Mutating a minibinder against a Shewanella GyrI-like protein

The target is a GyrI-like domain-containing protein from Shewanella: MDVQSLGPLTITGLKTRTTNVNETNPQTAAIKPLWERFFMLAGQQMAPSDTFYGIYTHYESDVNGEYDLIVGSPSLSSSFAEDSVTHEIPQGRYLVFSASGEMPQTVITLWQQIWQYFSEADCPHTRAYTSDFESYVMNESRVDIAIALKD

The starting binder is a 92-residue miniprotein: MKTKEEKELEEKARKEIRKFLLLVYEGKLNEEEMLKTYKRLWRKFGDVFIKVFWEVIEELLREVKDPKKFKEGVERILFLEMFGENPNRPFQ

The predicted pose of the binder on its target:
């Protein structure tokens, strides 16, 4: 992991609002259906080298509150879906965690590392809760997770 | 520059991946079979798999009679890869 300056980057995609508690209940979970719609709609427009993103933003508070998930890509036009939105990942400093391998275990393990890292009492970084994101390239097995940092 | 072994592994991967993708296109695999086969091929071919997978997709898009149907199958595979084993995967 390392600190990187990233953004700004404009993303066109699909949005839902949820909590992590909602996501533990299959009847209320919103993340899986949003990704299903994304692959169904966006796959017709995207190329193998294109990058797609899962963006956590508009936090009510922290990981325990409500947030928006936006799934999208800079390579999509608004015409890919009737309810498309745009979001700008802000320019800023991010702590970037990366891994490659079989999904979904790779991204699950990476989030577990992130939670552990920020849970330590002597953690040298503080999360900003602006926009945090997963990035994937269609034809690669790597995932990056960028966590926004306070200045 | 690729070695002889690397070329042989890629050729074997192309044959198996092409067979898999055509079975998906022809509607001959249900979702469990699609995910199981995808994971088996990934584990068998390692780092070679994802590159060759996308190369074969691009080749087949130029060959199949219904490219939109073919893309729908690919999109379903990608979704199943991410969510097929863990339908409630909280993030962040």
């Amino acid at each position: 992991m390392d600190v990187q300056s990233l953004g700004p980057l404009t993303i066109t995609g699909l949005k839902t609002r949820t909590t992590n508690v909602n996501e533990t209940n299959p009847q209320t979970a919103a993340i899986k259906p949003l990704w299903e719609r994304f692959f169904m709609l966006a796959g017709q427009q995207m190329a193998p080298s294109d990058t797609f993103y899962g963006i956590y933003t508009h936090y009510e508070s922290d990981v325990n509150g409500e947030y928006d998930l936006i799934v999208g890509s800079p390579s999509l036009s608004s015409s890919f879906a009737e309810d498309s939105v745009t979001h700008e990942i802000p320019q800023g400093r991010y702590l970037v965690f990366s891994a490659s391998g079989e999904m979904p275990q790779t991204v699950i393990t990476l989030w577990q590392q992130i939670w552990q890292y920020f849970s330590e009492a002597d953690c040298p970084h503080t999360r900003a809760y602006t926009s945090d994101f997963e990035s994937y390239v269609m034809n690669e097995s790597r995932v990056d997770i960028a966590i926004a940092l306070k200045d | 520059m690729k070695t002889k072994e690397e070329k042989e592994l890629e050729e074997k991967a192309r044959k198996e991946i092409r067979k898999f993708l055509l079975l998906v296109y022809e509607g001959k695999l249900n979702e469990e079979e699609m995910l199981k086969t995808y994971k088996r091929l990934w584990r068998k071919f390692g780092d070679v798999f994802i590159k060759v997978f996308w190369e074969v997709i691009e080749e087949l898009l130029r060959e199949v009679k219904d490219p939109k149907k073919f893309k729908e199958g690919v999109e379903r595979i990608l979704f199943l890869e991410m969510f097929g084993e863990n339908p409630n995967r909280p993030f962040q």

The binder's fourth helix lies along the target's Lys32, Trp35, Glu36, Phe39 and Gln44. Its second and third helices meet the target loops around Glu102 and Met138, and its tail reaches in among the target's Tyr56, Tyr67 and Trp111. All structures and binding effects here are computed, not measured, and may be mistaken.

Each variant is built on the template, the best design so far. Mutated residues are always the binder's, and the partners they touch are the target's.

The first variant combines Glu58 to Ile, Asn86 to Gln and Asn88 to Gly, at positions that only graze the target, near Pro48, Pro104 and Glu23 respectively. The prediction is poorer binding. Gln86 gains a backbone hydrogen bond to Lys32, while the binder's Met82 shifts from Met103 toward Trp35 and Phe39. The contacts give no clear cause.

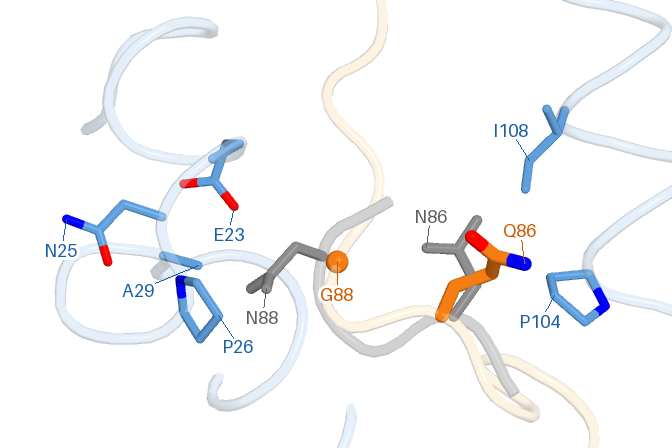
Asn86 to Gln and Asn88 to Gly near the target's Glu23, Ala29 and Pro104, with old side chains gray, new ones orange and target residues blue. Each close-up shows one of several predicted models, with close polar atoms joined by dashes; the text counts only contacts that most of the models share.

Next come Trp54 to Ile, Asn86 to Lys and Gln92 to Met. Trp54 rests against Pro48, Met138 and Asn139 and hydrogen-bonds to the Met138 backbone, while Gln92 sits among the aromatics at the tail. Predicted affinity comes out behind the template. Met92 keeps those neighbors and Lys86 reaches Pro104, but Ile54 loses Pro48 and the hydrogen bond. Losing the indole may be the cost, though it is not isolated.

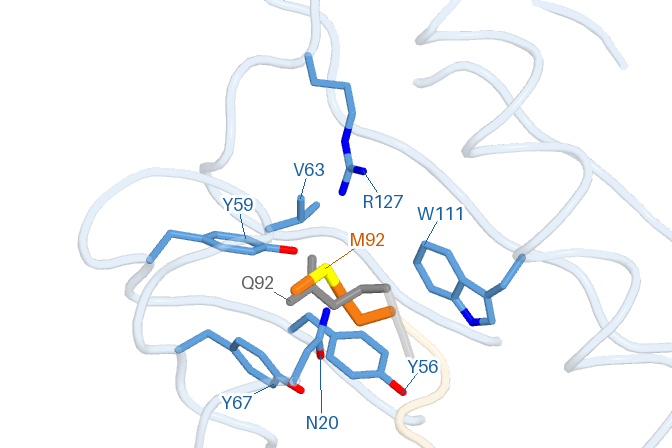
Gln92 to Met among the target's Tyr56, Tyr59, Tyr67 and Trp111.

Glu72 to Gln, Arg76 to Tyr and Arg89 to His go in together. Glu72 brushes Gln44, and the arginines form salt bridges, Arg76 with Glu36 and Arg89 with Glu134. Modelled target engagement improves, and this becomes the template. Both bridges go, but Gln72 and Tyr76 now lie against Met40, and the binder's Lys71 hydrogen-bonds to the Gly43 and Met46 backbones. Covering the nonpolar Met40 plausibly helps, although no single mutation can take the credit.

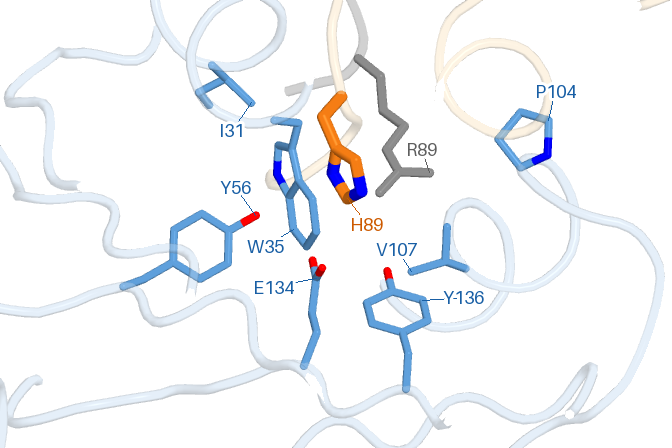
Arg89 to His near the target's Val107 and Glu134.

Pro87 to Glu replaces a loop residue that skims Lys32. The calculation suggests weaker binding. Glu87 finds no lasting partner, and the proline's rigidity may have helped position the tail.

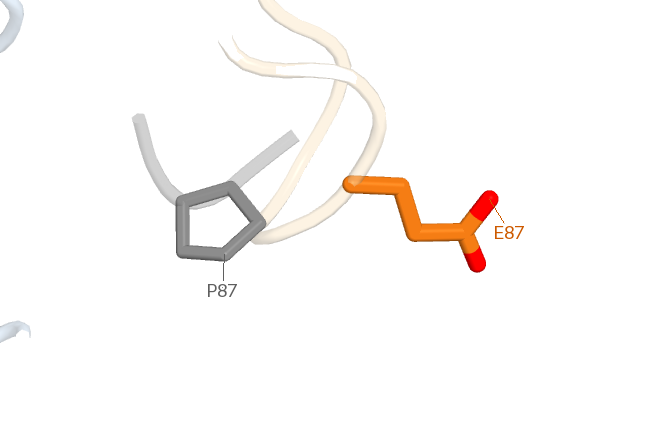
Pro87 to Glu, with the old binder laid onto the new pose and no target residue near enough to draw.

Phe79 to His alters the ring nestled among Lys32, Trp35, Glu36 and Phe39. Predicted affinity falls far behind, and the binder can no longer be placed reliably. A smaller, polar ring is probably a poor match for the greasy faces of Trp35 and Phe39.

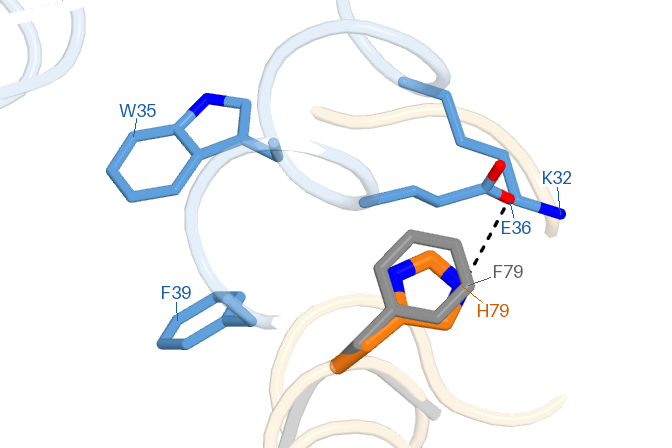
Phe79 to His beside the target's Lys32, Trp35, Glu36 and Phe39.

Glu81 to Asp shortens an acid lying against Met103. Computed engagement is comparable, and the template stays. Asp81 only brushes Met103 and Pro104, so close contact here seems dispensable.

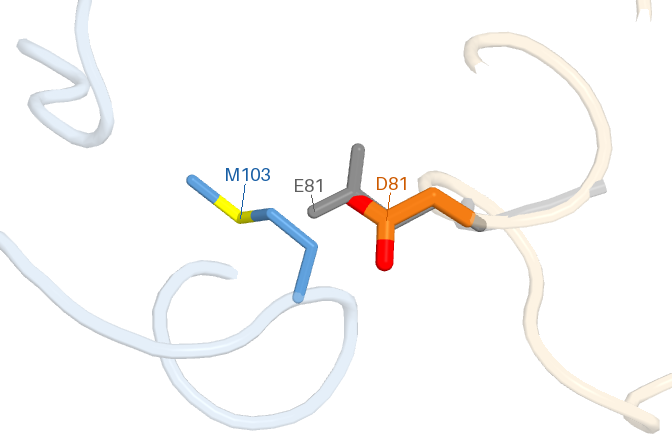
Glu81 to Asp beside the target's Met103.

Glu81 to Pro changes the same neighbor of Met103. The model suggests much poorer binding. Pro81 makes the same glancing contacts as Asp, but the binder's Lys68 and Lys71 lose hydrogen bonds around Gly43, Gln44 and Met46. Proline removes the charge and probably also distorts the helix.

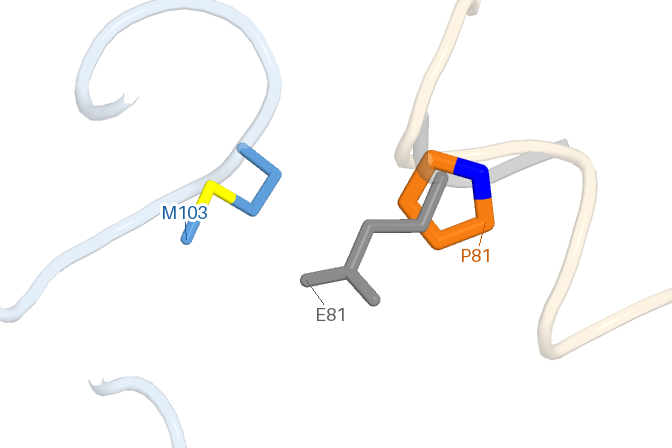
Glu81 to Pro beside the target's Met103.

Tyr76 to Glu, Leu78 to Gln and His89 to Gln change residues that touch Met40, Phe39 and, lightly, Val107. Expected affinity trails the template. Glu76 nearly lets go of Met40, Gln78 stays against Phe39, and Gln89 has no stable contact. Polar groups facing nonpolar side chains are a likely, if unseparated, cause.

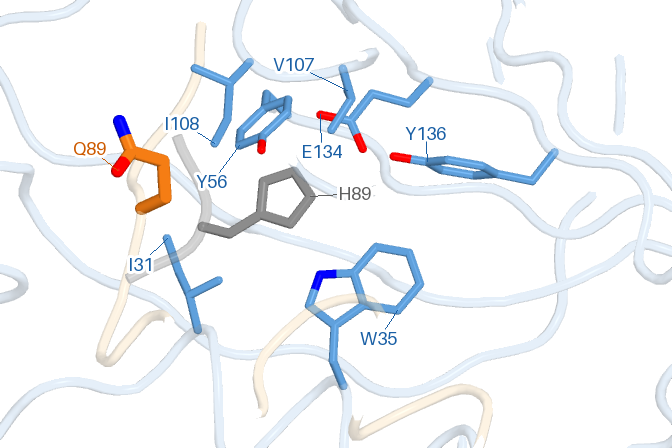
His89 to Gln near the target's Val107, Ile108 and Glu134.

Arg43 to Asp changes the salt-bridge partner of Glu102. Predicted engagement is sharply reduced. Asp43 puts one carboxylate close to another, presumably turning attraction into repulsion.

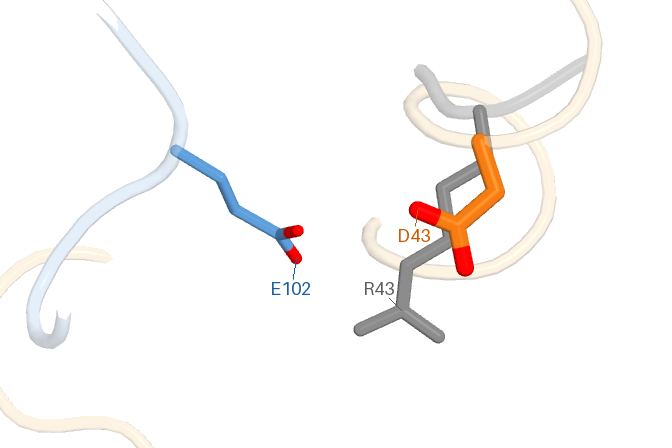
Arg43 to Asp opposite the target's Glu102.

Leu78 to Phe enlarges a side chain resting on Phe39. The prediction points to poorer binding. Phe78 keeps Phe39 and adds Met138, so the contacts do not explain the loss; the ring may simply fit less comfortably.

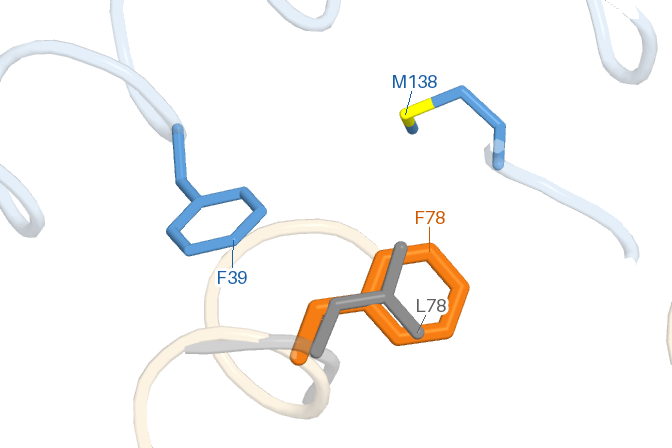
Leu78 to Phe by the target's Phe39 and Met138.

Glu81 to Met makes the residue facing Met103 nonpolar. Modelled affinity comes out far behind. Met81 hardly reaches Met103 or Pro104, and the binder's Lys68 and Lys71 each give up hydrogen bonding. Since Asp is tolerated while Pro and Met are not, the acid itself seems to matter, though it has no evident charged partner on the target.

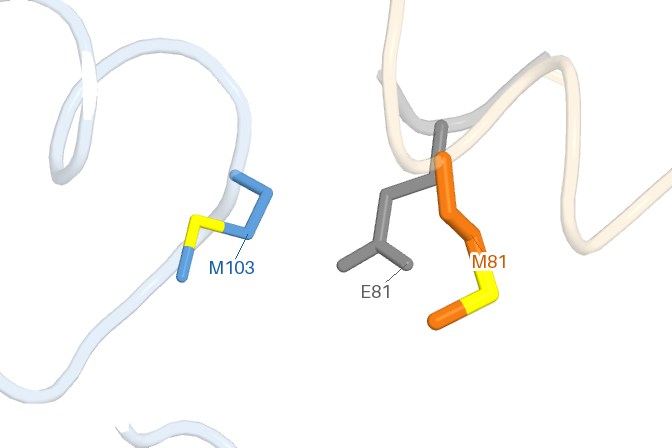
Glu81 to Met beside the target's Met103.

Another variant joins Glu75 to Asn, Phe79 to Asn and Asn86 to Lys. Glu75 lies over Phe39 and Gly43, Phe79 against Trp35 and Phe39, and Asn86 just reaches Pro104. Computed engagement drops steeply, with no dependable docked arrangement. Given the His79 result, losing the phenyl ring could be enough to account for this.

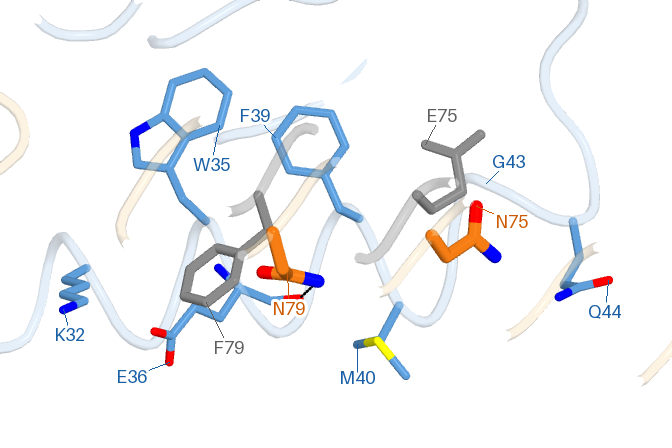
Phe79 to Asn and Glu75 to Asn along the target's Trp35, Phe39 and Gly43.

Glu75 to Met, alone, replaces the acid over Phe39 and Gly43. The calculation suggests better binding, and this becomes the template. Met75 keeps both neighbors and extends to Met138, while the binder's Gln72 gains a hydrogen bond to the Met40 backbone. A flexible nonpolar chain likely fills this patch without the cost of burying a charge.

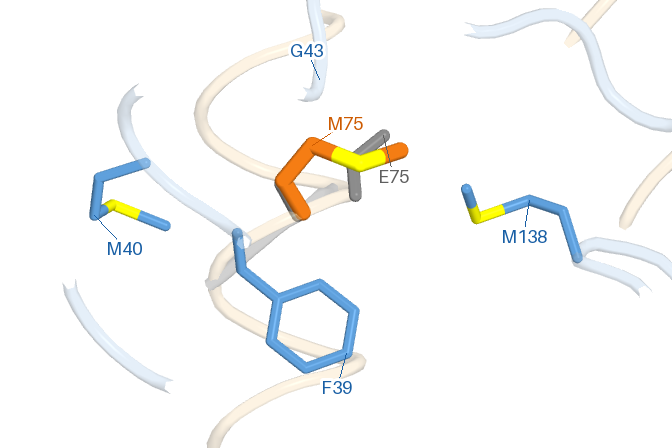
Glu75 to Met among the target's Phe39, Met40, Gly43 and Met138.

Trp54 to Thr, Met75 to Ser and Gln92 to Tyr change both of those residues bordering Met138, along with the tail residue near Tyr59 and Trp111. Predicted affinity lands far behind. Tyr92 hydrogen-bonds to Tyr59 and Arg127, but Thr54 retains only Asn139 and Ser75 only Phe39. Shrinking two large side chains around Met138 probably outweighs anything the tail gains.

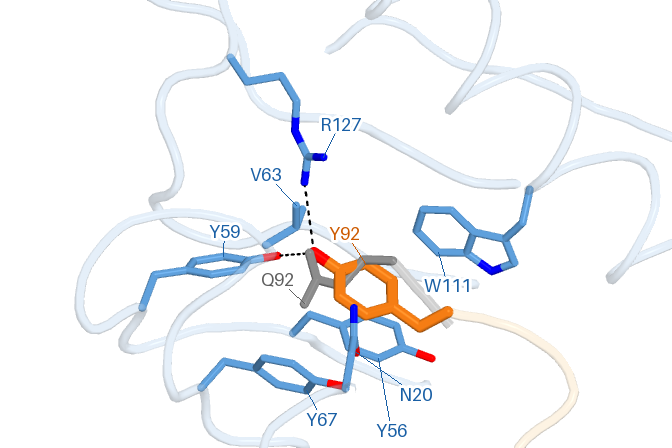
Gln92 to Tyr near the target's Tyr59, Trp111 and Arg127.

Lys68 to Ile changes a residue that leans on Gln44 and bonds to it through its backbone. Modelled engagement is about the same, so the template is kept. Ile68 holds the contact without the hydrogen bond, suggesting that neither bond nor charge is essential.

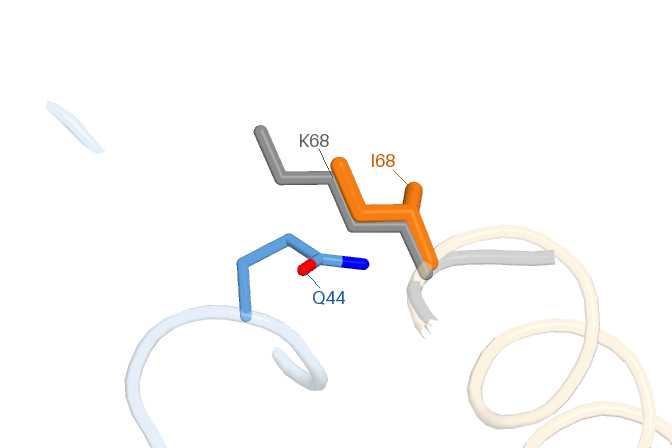
Lys68 to Ile beside the target's Gln44.

Lys68 to Met, Phe83 to Glu and Asn88 to Asp are made together. Lys68 meets Gln44, Phe83 covers Ile31, Lys32 and Trp35, and Asn88 skirts Glu23. The model suggests weaker binding. Met68 still touches Gln44 and Asp88 stays peripheral, but Glu83 keeps only Lys32. With Ile tolerated at 68, uncovering Ile31 and Trp35 is the likeliest cause, though unproven.

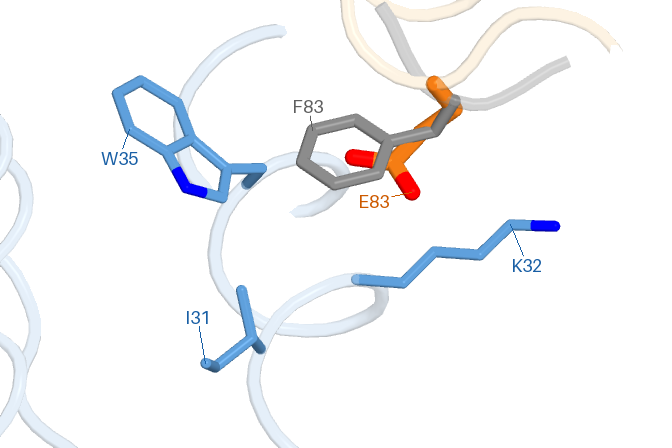
Phe83 to Glu by the target's Ile31, Lys32 and Trp35.

Tyr76 to Phe removes the hydroxyl from the ring on Met40. Predicted affinity comes out even, and the template stands. Phe76 makes the same contact, so the hydroxyl appears to add little.

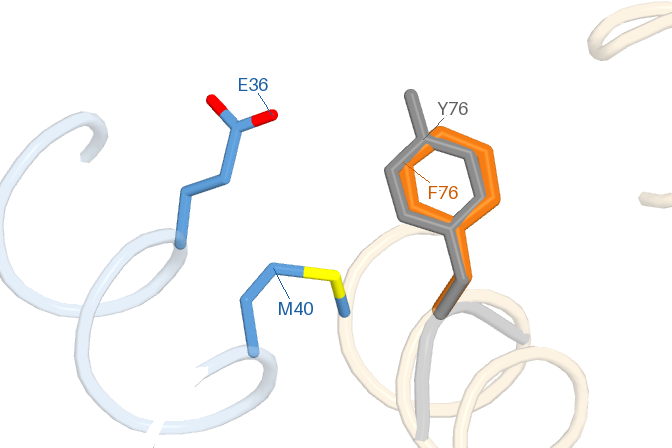
Tyr76 to Phe near the target's Glu36 and Met40.

The best design carries Glu72 to Gln, Glu75 to Met, Arg76 to Tyr and Arg89 to His. It is predicted to bind better than the start, with a confidently modelled interface: MKTKEEKELEEKARKEIRKFLLLVYEGKLNEEEMLKTYKRLWRKFGDVFIKVFWEVIEELLREVKDPKKFKQGVMYILFLEMFGENPNHPFQ

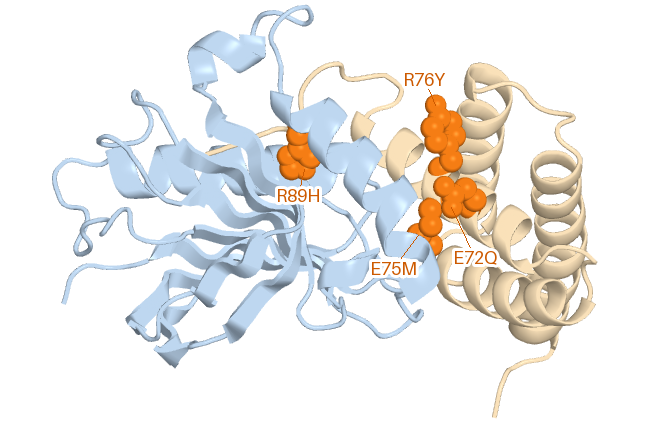
The final complex, with the target pale blue, the binder pale orange and the side chains that differ from the start as orange spheres.

The predictions favor a largely nonpolar face on the binder's fourth helix: Phe79 against the target's Trp35 and Phe39, Met75 reaching from Phe39 to Met138, Leu rather than Phe at 78, and Tyr or Phe at 76 over Met40. They also favor a positive charge at binder position 43, opposite the target's Glu102, and an acid at 81, and lean toward keeping the binder's Pro87. The binder's Phe83 and Trp54 look worth retaining too, though they are changed only alongside other residues, whereas position 68 accepts Lys or Ile.

What the models disfavor is a polar residue at 79, an acid facing the target's Glu102, Pro or Met at 81 and, probably, small side chains around the target's Met138. An added contact or hydrogen bond does not by itself promise better predicted binding.